# Nanobody mutations against UPF0102 protein DD628_07670

Target, UPF0102 protein DD628_07670 from Clostridia: MMEKDRKARGNIGENIAAEFLKNKGYNVTERNFRAGHLETDIVCENGTHILFVEVKSRRKLPSLAKYGRPCAAVTPKKAQNLLACAAQYLRQHDVKKKPRIDVIEVYFEQDGSFRGEIKHIENAVTADAYEK

Starting nanobody, numbered sequentially rather than by an antibody scheme: QVQLVESGGGLVQPGGSLRLSCAASGFTSSIYVMAWFRQAPGKEREGVSWLLLSLGITTYVDSVKDRFTISRHNANNTVYLQMNMLKPEDTAIYYCAASKGAGLSGRTKGYDYWGQGTQVTVSS

In silico complex, binder last:
Amino acid sequence: MMEKDRKARGNIGENIAAEFLKNKGYNVTERNFRAGHLETDIVCENGTHILFVEVKSRRKLPSLAKYGRPCAAVTPKKAQNLLACAAQYLRQHDVKKKPRIDVIEVYFEQDGSFRGEIKHIENAVTADAYEK
Amino acid sequence: QVQLVESGGGLVQPGGSLRLSCAASGFTSSIYVMAWFRQAPGKEREGVSWLLLSLGITTYVDSVKDRFTISRHNANNTVYLQMNMLKPEDTAIYYCAASKGAGLSGRTKGYDYWGQGTQVTVSS
């Protein structure tokens, strides 16, 4: 797989996720919010919540998709990065709404086409998930 | 009504440690942020450390990063500030604060509830 093809799929996946969120009634307020080396793909909100959204573009894996699916939507390191980036946003903005970190997985066919498969994983990172 | 009571202050030598506690009563689900502020003699009250309760986000000003740790005991709504490697410039009255907003502001205007403070003195 060439690096440019992966970047193009990632950009398409983020556009698909943004439209999906809009259709769910969210207002997309920022794309690619950056805090130093950290990035949040989509920041959006509705009447009650502000979401910090990580978008993952994936190719379908027929056999593995049925078995052994991990419980966590992101690795612990990625979760820490998402939390740190959200913290910087919350320091810069007077946010009244409840913050949440979600993951959207956009699935592409092996030939790179998109046939509409999206997973929205709400509360992908929570305090309880990482509390010891 | 939310009430915050700080404890754990005192006199300590440079390099020493203290653990501050903030006991919260009347705590409601509308409180999103707990924070520690401090005010040194002749200085403005400044934010030190923040805890966003829903996501467990912790953050710190640079001057205390890696020396101070904010944490929470869920069972009794107590927030702690563990202060290690204390320096004379950490001498201040330390205040616990709570906000109904999710912003992690370093400014006092962002906070709805305050404790009366606990004195921390670091002297050689």

All structures and effects on binding described here are computed predictions, not measurements.

## Leu55Phe

Leu55Phe is predicted to be strongly deleterious. In the starting design, Leu55 of CDR2 rests against a hydrophobic patch formed by target Leu83, Pro99 and Ile101. With phenylalanine there, the nanobody cannot be placed reliably on the target, which suggests that the patch suits a branched aliphatic side chain better than a broad ring. The starting design remains the incumbent, the best design so far.

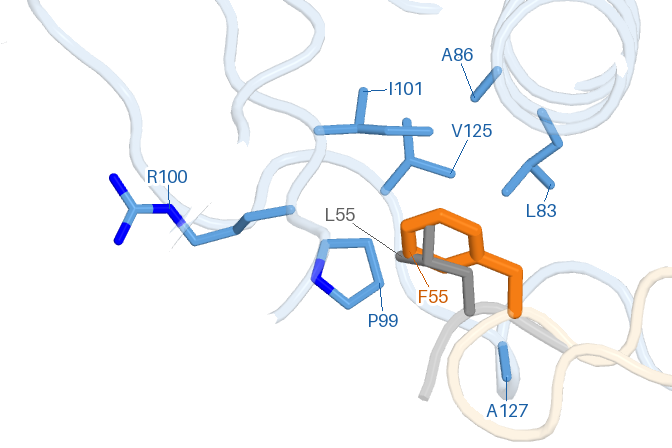
Leu55Phe beside target Leu83, Pro99 and Ile101, with the old side chain gray, the new one orange and target residues blue. Each close-up shows one of several predicted models, with close polar atoms joined by dashes; the discussion ignores those that don't recur across predictions.

## Leu55Pro + Gly103Phe

Leu55Pro + Gly103Phe is a much poorer predicted binder than the incumbent and has no dependable bound structure. Proline shortens the side chain that reaches the hydrophobic patch and constrains CDR2. In CDR3, Gly103 forms a main-chain hydrogen bond with target Val95, which a bulky replacement might disturb. Either mutation could be responsible.

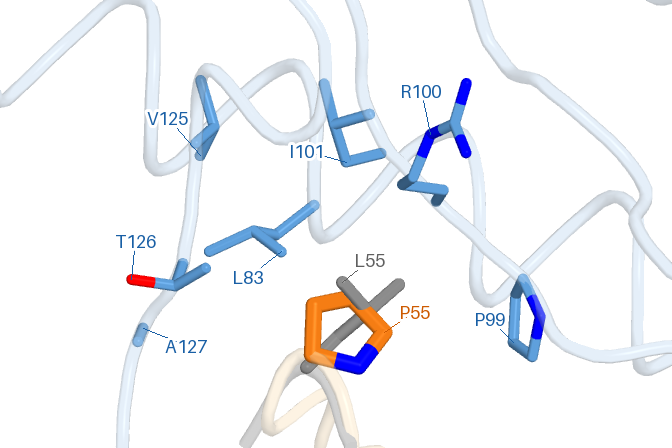
Leu55Pro with target Leu83, Pro99 and Ile101.

## Leu52Pro + Gly103Leu

Predicted affinity is lower for Leu52Pro + Gly103Leu, so the incumbent stays. Binder Leu52 in CDR2 normally lies against target Pro99, while binder Gly103 bonds to the target backbone. The mutant's placement is uncertain, but both mutations restrict backbone freedom and may reshape the binding loops.

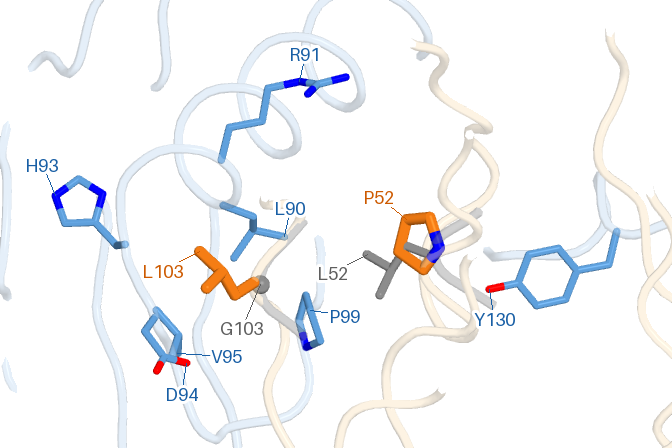
Leu52Pro and Gly103Leu among target residues including Leu90, Val95 and Pro99.

## Ser54Val + Ala102Ser

Ser54Val + Ala102Ser is predicted to be beneficial and becomes the incumbent. Binder Ser54 only grazes target Lys98, Pro99 and Ala127, whereas valine packs against that lysine. In CDR3, Ser102 keeps alanine's main-chain hydrogen bond to target Val95 and its contacts with Val95 and Pro99. It also adds a hydrogen bond to the backbone of target Lys97, a good use of a small hydroxyl. The gain may come from either mutation or both.

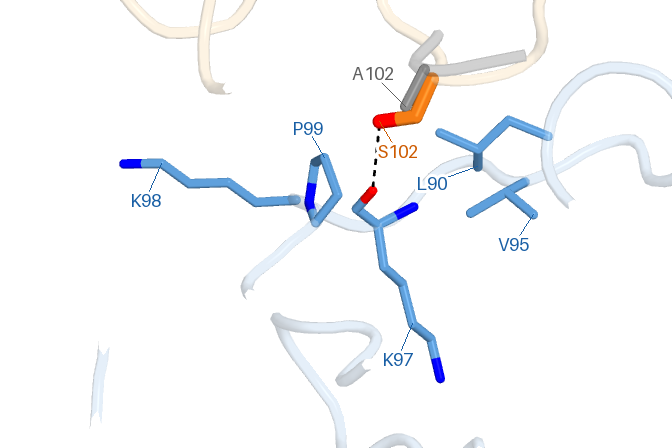
Ala102Ser next to target Val95, Lys97 and Pro99.

## Val54Glu + Leu55Trp + Gly56Thr + Ser102Met

Val54Glu + Leu55Trp + Gly56Thr + Ser102Met is expected to hurt badly and is dropped. No credible complex emerges, so only the old contacts offer clues. Tryptophan may overfill the patch that binder Leu55 occupies, and methionine lacks a hydroxyl for target Lys97. The mutant also replaces the valine against target Lys98 and a flexible glycine near target Ala127.

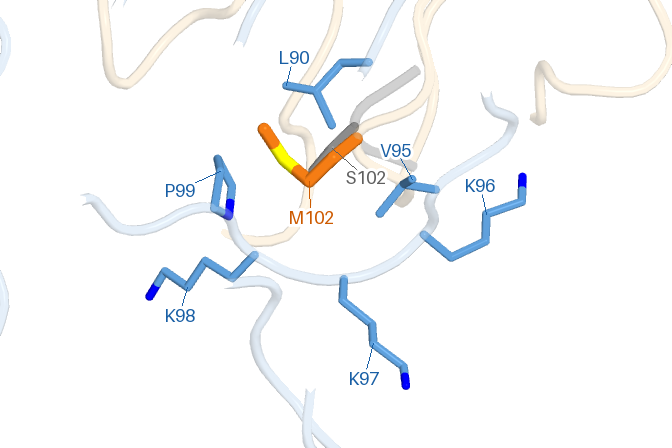
Ser102Met with the target segment from Val95 to Pro99.

## Tyr32Val + Leu55Tyr + Gly56Ser + Ile57Leu

With Tyr32Val + Leu55Tyr + Gly56Ser + Ile57Leu, predicted affinity falls far below the incumbent's. Before mutation, Tyr32 of CDR1 lies along target Lys97 and Lys98, and Ile57 of CDR2 meets Leu83 and Ala87 on a target helix. The new contacts cannot be established. Another ring at binder position 55 is a plausible cause, though it is not isolated here.

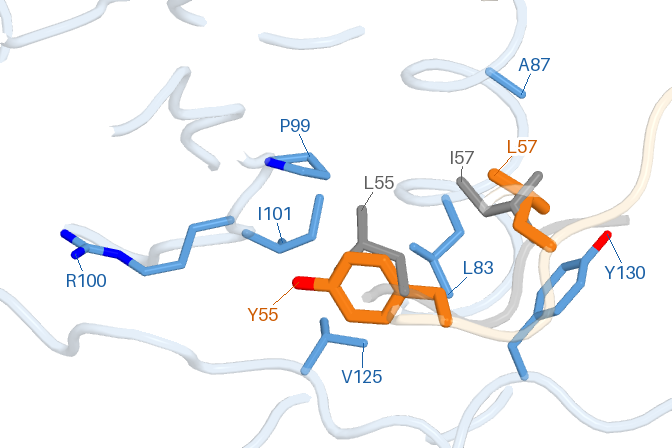
Leu55Tyr and Ile57Leu near target Leu83, Ala87, Pro99 and Ile101.

## Tyr32Arg + Leu52Phe + Ile57Tyr + Thr59Gly

Tyr32Arg + Leu52Phe + Ile57Tyr + Thr59Gly is predicted to be highly deleterious, leaving the binding mode unresolved and the incumbent in place. Rings at binder positions 52 and 57 may crowd target Pro99 and the helix, and glycine removes the threonine that hydrogen-bonds to target Arg91. The new arginine also brings positive charge toward target Lys97 and Lys98.

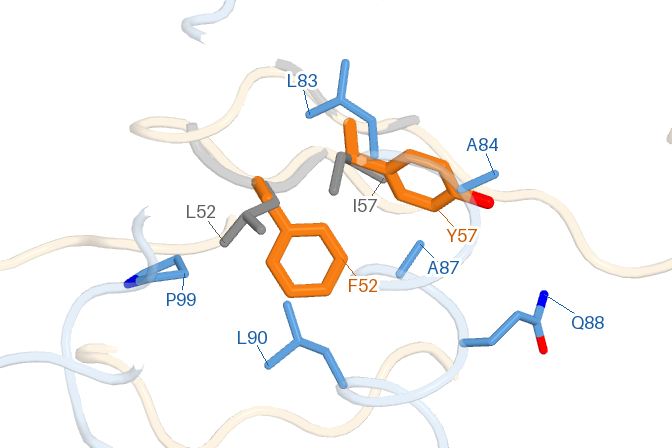
Ile57Tyr and Leu52Phe laid onto the earlier design's pose, with target Leu83, Ala87 and Pro99.

## Gly110Leu

Gly110Leu gives a better predicted binder and is carried forward. Gly110 in CDR3 has no persistent contact with the target, but leucine reaches target Asp94. Binder Arg107 also gains a salt bridge to that aspartate. The benefit belongs to this one mutation, and may reflect both the added contact and a loop better arranged for charge pairing.

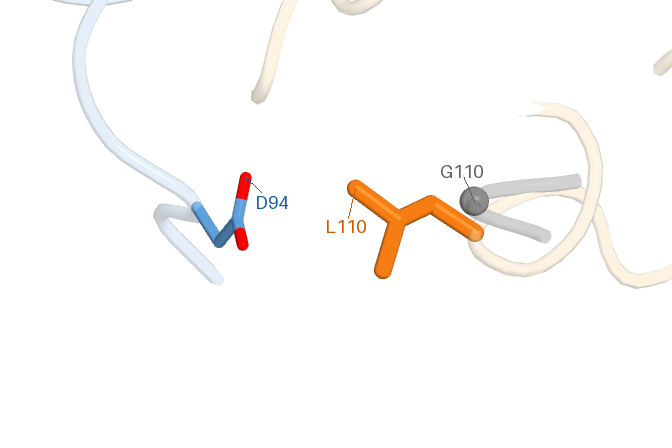
Gly110Leu beside target Asp94.

## Tyr32Arg + Leu53Tyr + Ile57Phe + Arg107Glu

Predicted affinity is much lower for Tyr32Arg + Leu53Tyr + Ile57Phe + Arg107Glu, and the mutant is discarded. Binder Arg32 hydrogen-bonds to the backbone of target Lys96 and Lys97, and binder Phe57 adds target Ala84 to its helix contacts. However, binder position 53 loses its faint contact with target Ala127, and Arg107Glu removes the salt bridge to target Asp94. Reversing that charge may outweigh the added contacts.

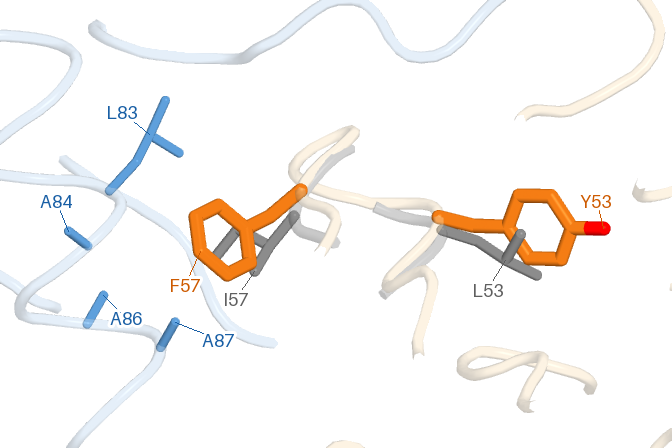
Ile57Phe and Leu53Tyr with target Leu83, Ala84, Ala86 and Ala87.

## Tyr32Ala + Leu104Ser

Tyr32Ala + Leu104Ser is expected to hurt severely. In the incumbent, Leu104 of CDR3 nestles against target Ala87, Leu90 and Arg91 and forms a main-chain hydrogen bond with Leu90. Serine is probably too small and polar to cover this helix face, which could explain why the mutant finds no convincing fit. Alanine also removes the binder's ring from the target lysines, so the blame cannot be apportioned.

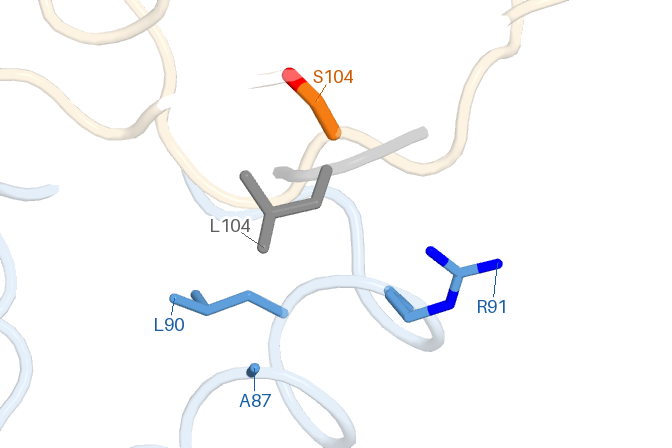
Leu104Ser overlaid on the earlier design's pose, near target Ala87, Leu90 and Arg91.

## Ser105Tyr + Leu110Ile

Ser105Tyr + Leu110Ile is a far poorer predicted binder than the incumbent. Binder Ser105 has no lasting target contact, while tyrosine touches target Arg91, His93 and Asp94 and hydrogen-bonds to the backbone of His93 and Asp94. Meanwhile, binder Ile110 loses leucine's contact with target Asp94, and the binder's Arg107 salt bridge disappears. Binder Gly103 also loses its bond to target Val95, and binder Leu55 its contact with target Leu83. The new contacts appear to come at the expense of the established fit.

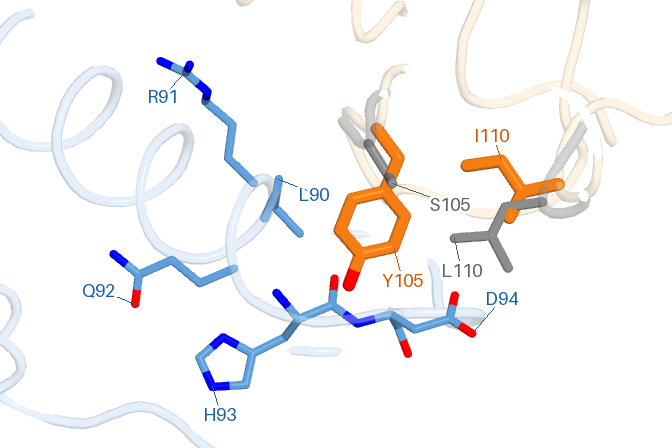
Ser105Tyr and Leu110Ile by target Arg91, His93 and Asp94.

## Leu55Phe in the Gly110Leu background

Leu55Phe, now made on the current incumbent, is again predicted to be strongly deleterious. This time the contacts are interpretable: the ring retains target Leu83, Pro99 and Ile101 and adds Arg100, while binder Ser102 stops packing against target Val95. The larger side chain may shift the nanobody enough to loosen CDR3. Leucine stays.

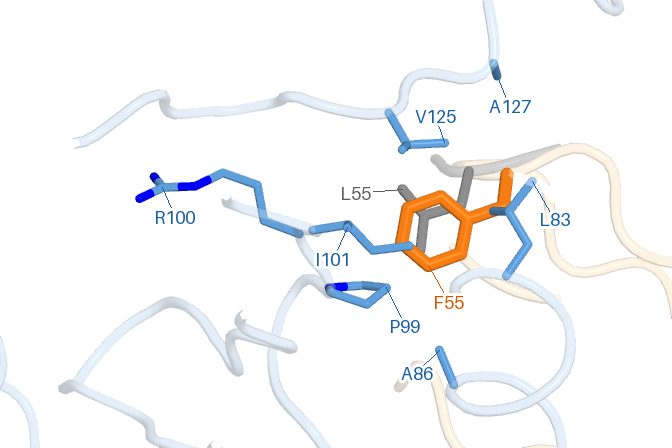
Leu55Phe with target Leu83, Pro99, Arg100 and Ile101.

## Tyr32Lys + Ser102Ala + Leu104Phe + Leu110Gly

Tyr32Lys + Ser102Ala + Leu104Phe + Leu110Gly has far lower predicted affinity than the incumbent, with no trustworthy bound arrangement. The reversions remove the hydroxyl that reaches target Lys97 and the leucine against target Asp94. In addition, binder Phe104 may be too bulky for the helix face, and binder Lys32 may repel the target's lysines.

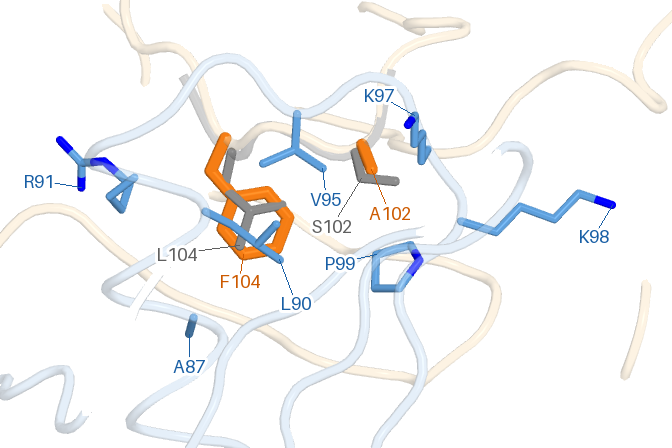
Ser102Ala and Leu104Phe with target Ala87, Leu90, Arg91, Val95 and Lys97.

## Tyr32Trp

Tyr32Trp is predicted to be neutral, and the incumbent keeps its tyrosine. Tryptophan lies against target Lys97 and Lys98 just as tyrosine does, so the larger ring finds no new partner and seems to add little.

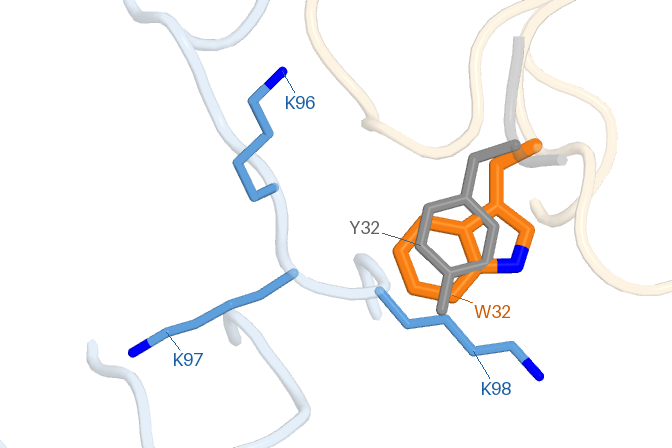
Tyr32Trp alongside target Lys96, Lys97 and Lys98.

## Tyr32Gly + Val54Ser + Lys109Glu + Leu110Phe

Tyr32Gly + Val54Ser + Lys109Glu + Leu110Phe is expected to help and becomes the incumbent. Binder Phe110 extends beyond target Asp94 to Val95 and Lys96. Binder Trp50 gains packing against target Arg91, binder Leu104 gains a backbone hydrogen bond to that arginine, and binder Ser105 now hydrogen-bonds to target Asp94.

In exchange, binder Gly32 gives up the lysine contacts, binder Ser54 loses valine's packing against target Lys98 and Pro99, and binder Ser102 no longer packs against target Val95. Binder Glu109, like the lysine before it, makes no steady contact, although its charge might suit this lysine-rich region. Broader CDR3 contact plausibly outweighs the losses, but no single mutation can be credited.

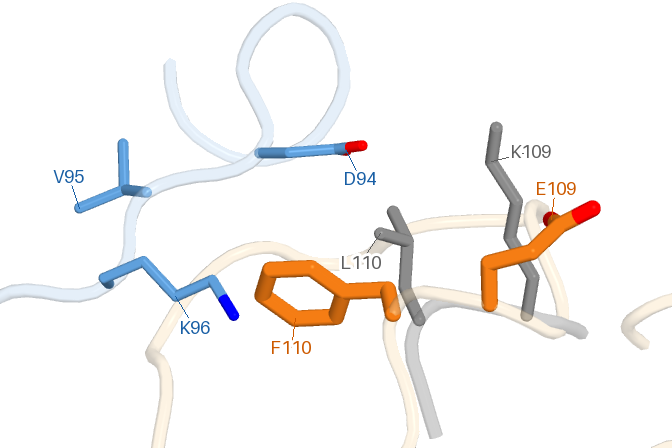
Leu110Phe and Lys109Glu with target Asp94, Val95 and Lys96.

## Gly101Pro + Ser102Thr + Gly103Leu + Leu104Lys

Gly101Pro + Ser102Thr + Gly103Leu + Leu104Lys is a much poorer predicted binder and is not kept. It rewrites the CDR3 stretch that hydrogen-bonds to target Leu90, Arg91, Val95 and Lys97, and its position on the target is unclear. Replacing both glycines may prevent the loop from adopting its bound shape, while lysine puts a charge where leucine covers the target helix.

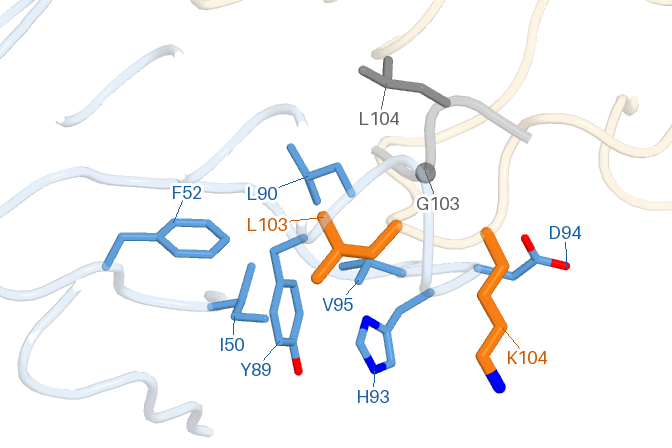
Gly103Leu and Leu104Lys superimposed on the earlier design's pose, near target Leu90, His93, Asp94 and Val95.

## Tyr32Gly + Ala102Ser + Lys109Glu + Gly110Phe: the net mutations

The best design is the incumbent produced by Tyr32Gly + Val54Ser + Lys109Glu + Leu110Phe, in which position 54 has returned to serine. It is a far better predicted binder than the starting nanobody, and its interface is modelled with confidence.

Final sequence: QVQLVESGGGLVQPGGSLRLSCAASGFTSSIGVMAWFRQAPGKEREGVSWLLLSLGITTYVDSVKDRFTISRHNANNTVYLQMNMLKPEDTAIYYCAASKGSGLSGRTEFYDYWGQGTQVTVSS

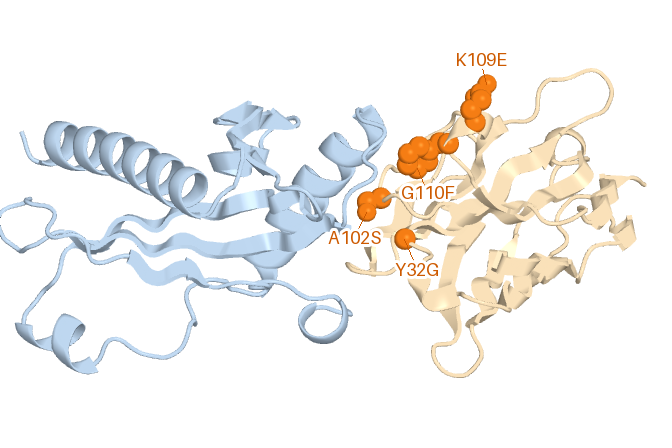
The whole final complex, with the target pale blue, the binder pale orange and side chains that differ from the start as orange spheres.

The predictions favor a binder that covers the target's helix and neighboring strand with aliphatic side chains. Binder Leu52, Leu55 and Ile57 cover target Leu83, Ala87, Pro99 and Ile101, while binder Leu104 sits against target Ala87, Leu90 and Arg91. Binder Trp50 and Thr59 also meet that arginine. The case for leucine is clearest at position 55, since positions 52, 57 and 104 change only in combination with others.

Along the target loop from Asp94 to Lys97, the predictions favor small binder residues that allow backbone hydrogen bonds, namely Ser102 and Gly103. Around target Asp94, they favor a hydroxyl at binder position 105, a positive charge at 107, and leucine or phenylalanine at 110. Binder position 32 can do without a ring, at least in the final background.

The predictions disfavor an aromatic residue at binder position 55. Less directly, they argue against proline in CDR2, added bulk at positions 101 to 105, a polar residue at 104 and an acid at 107. Extra contacts alone are a poor guide, as several mutants gain them while losing CDR3 interactions and have much lower predicted affinity.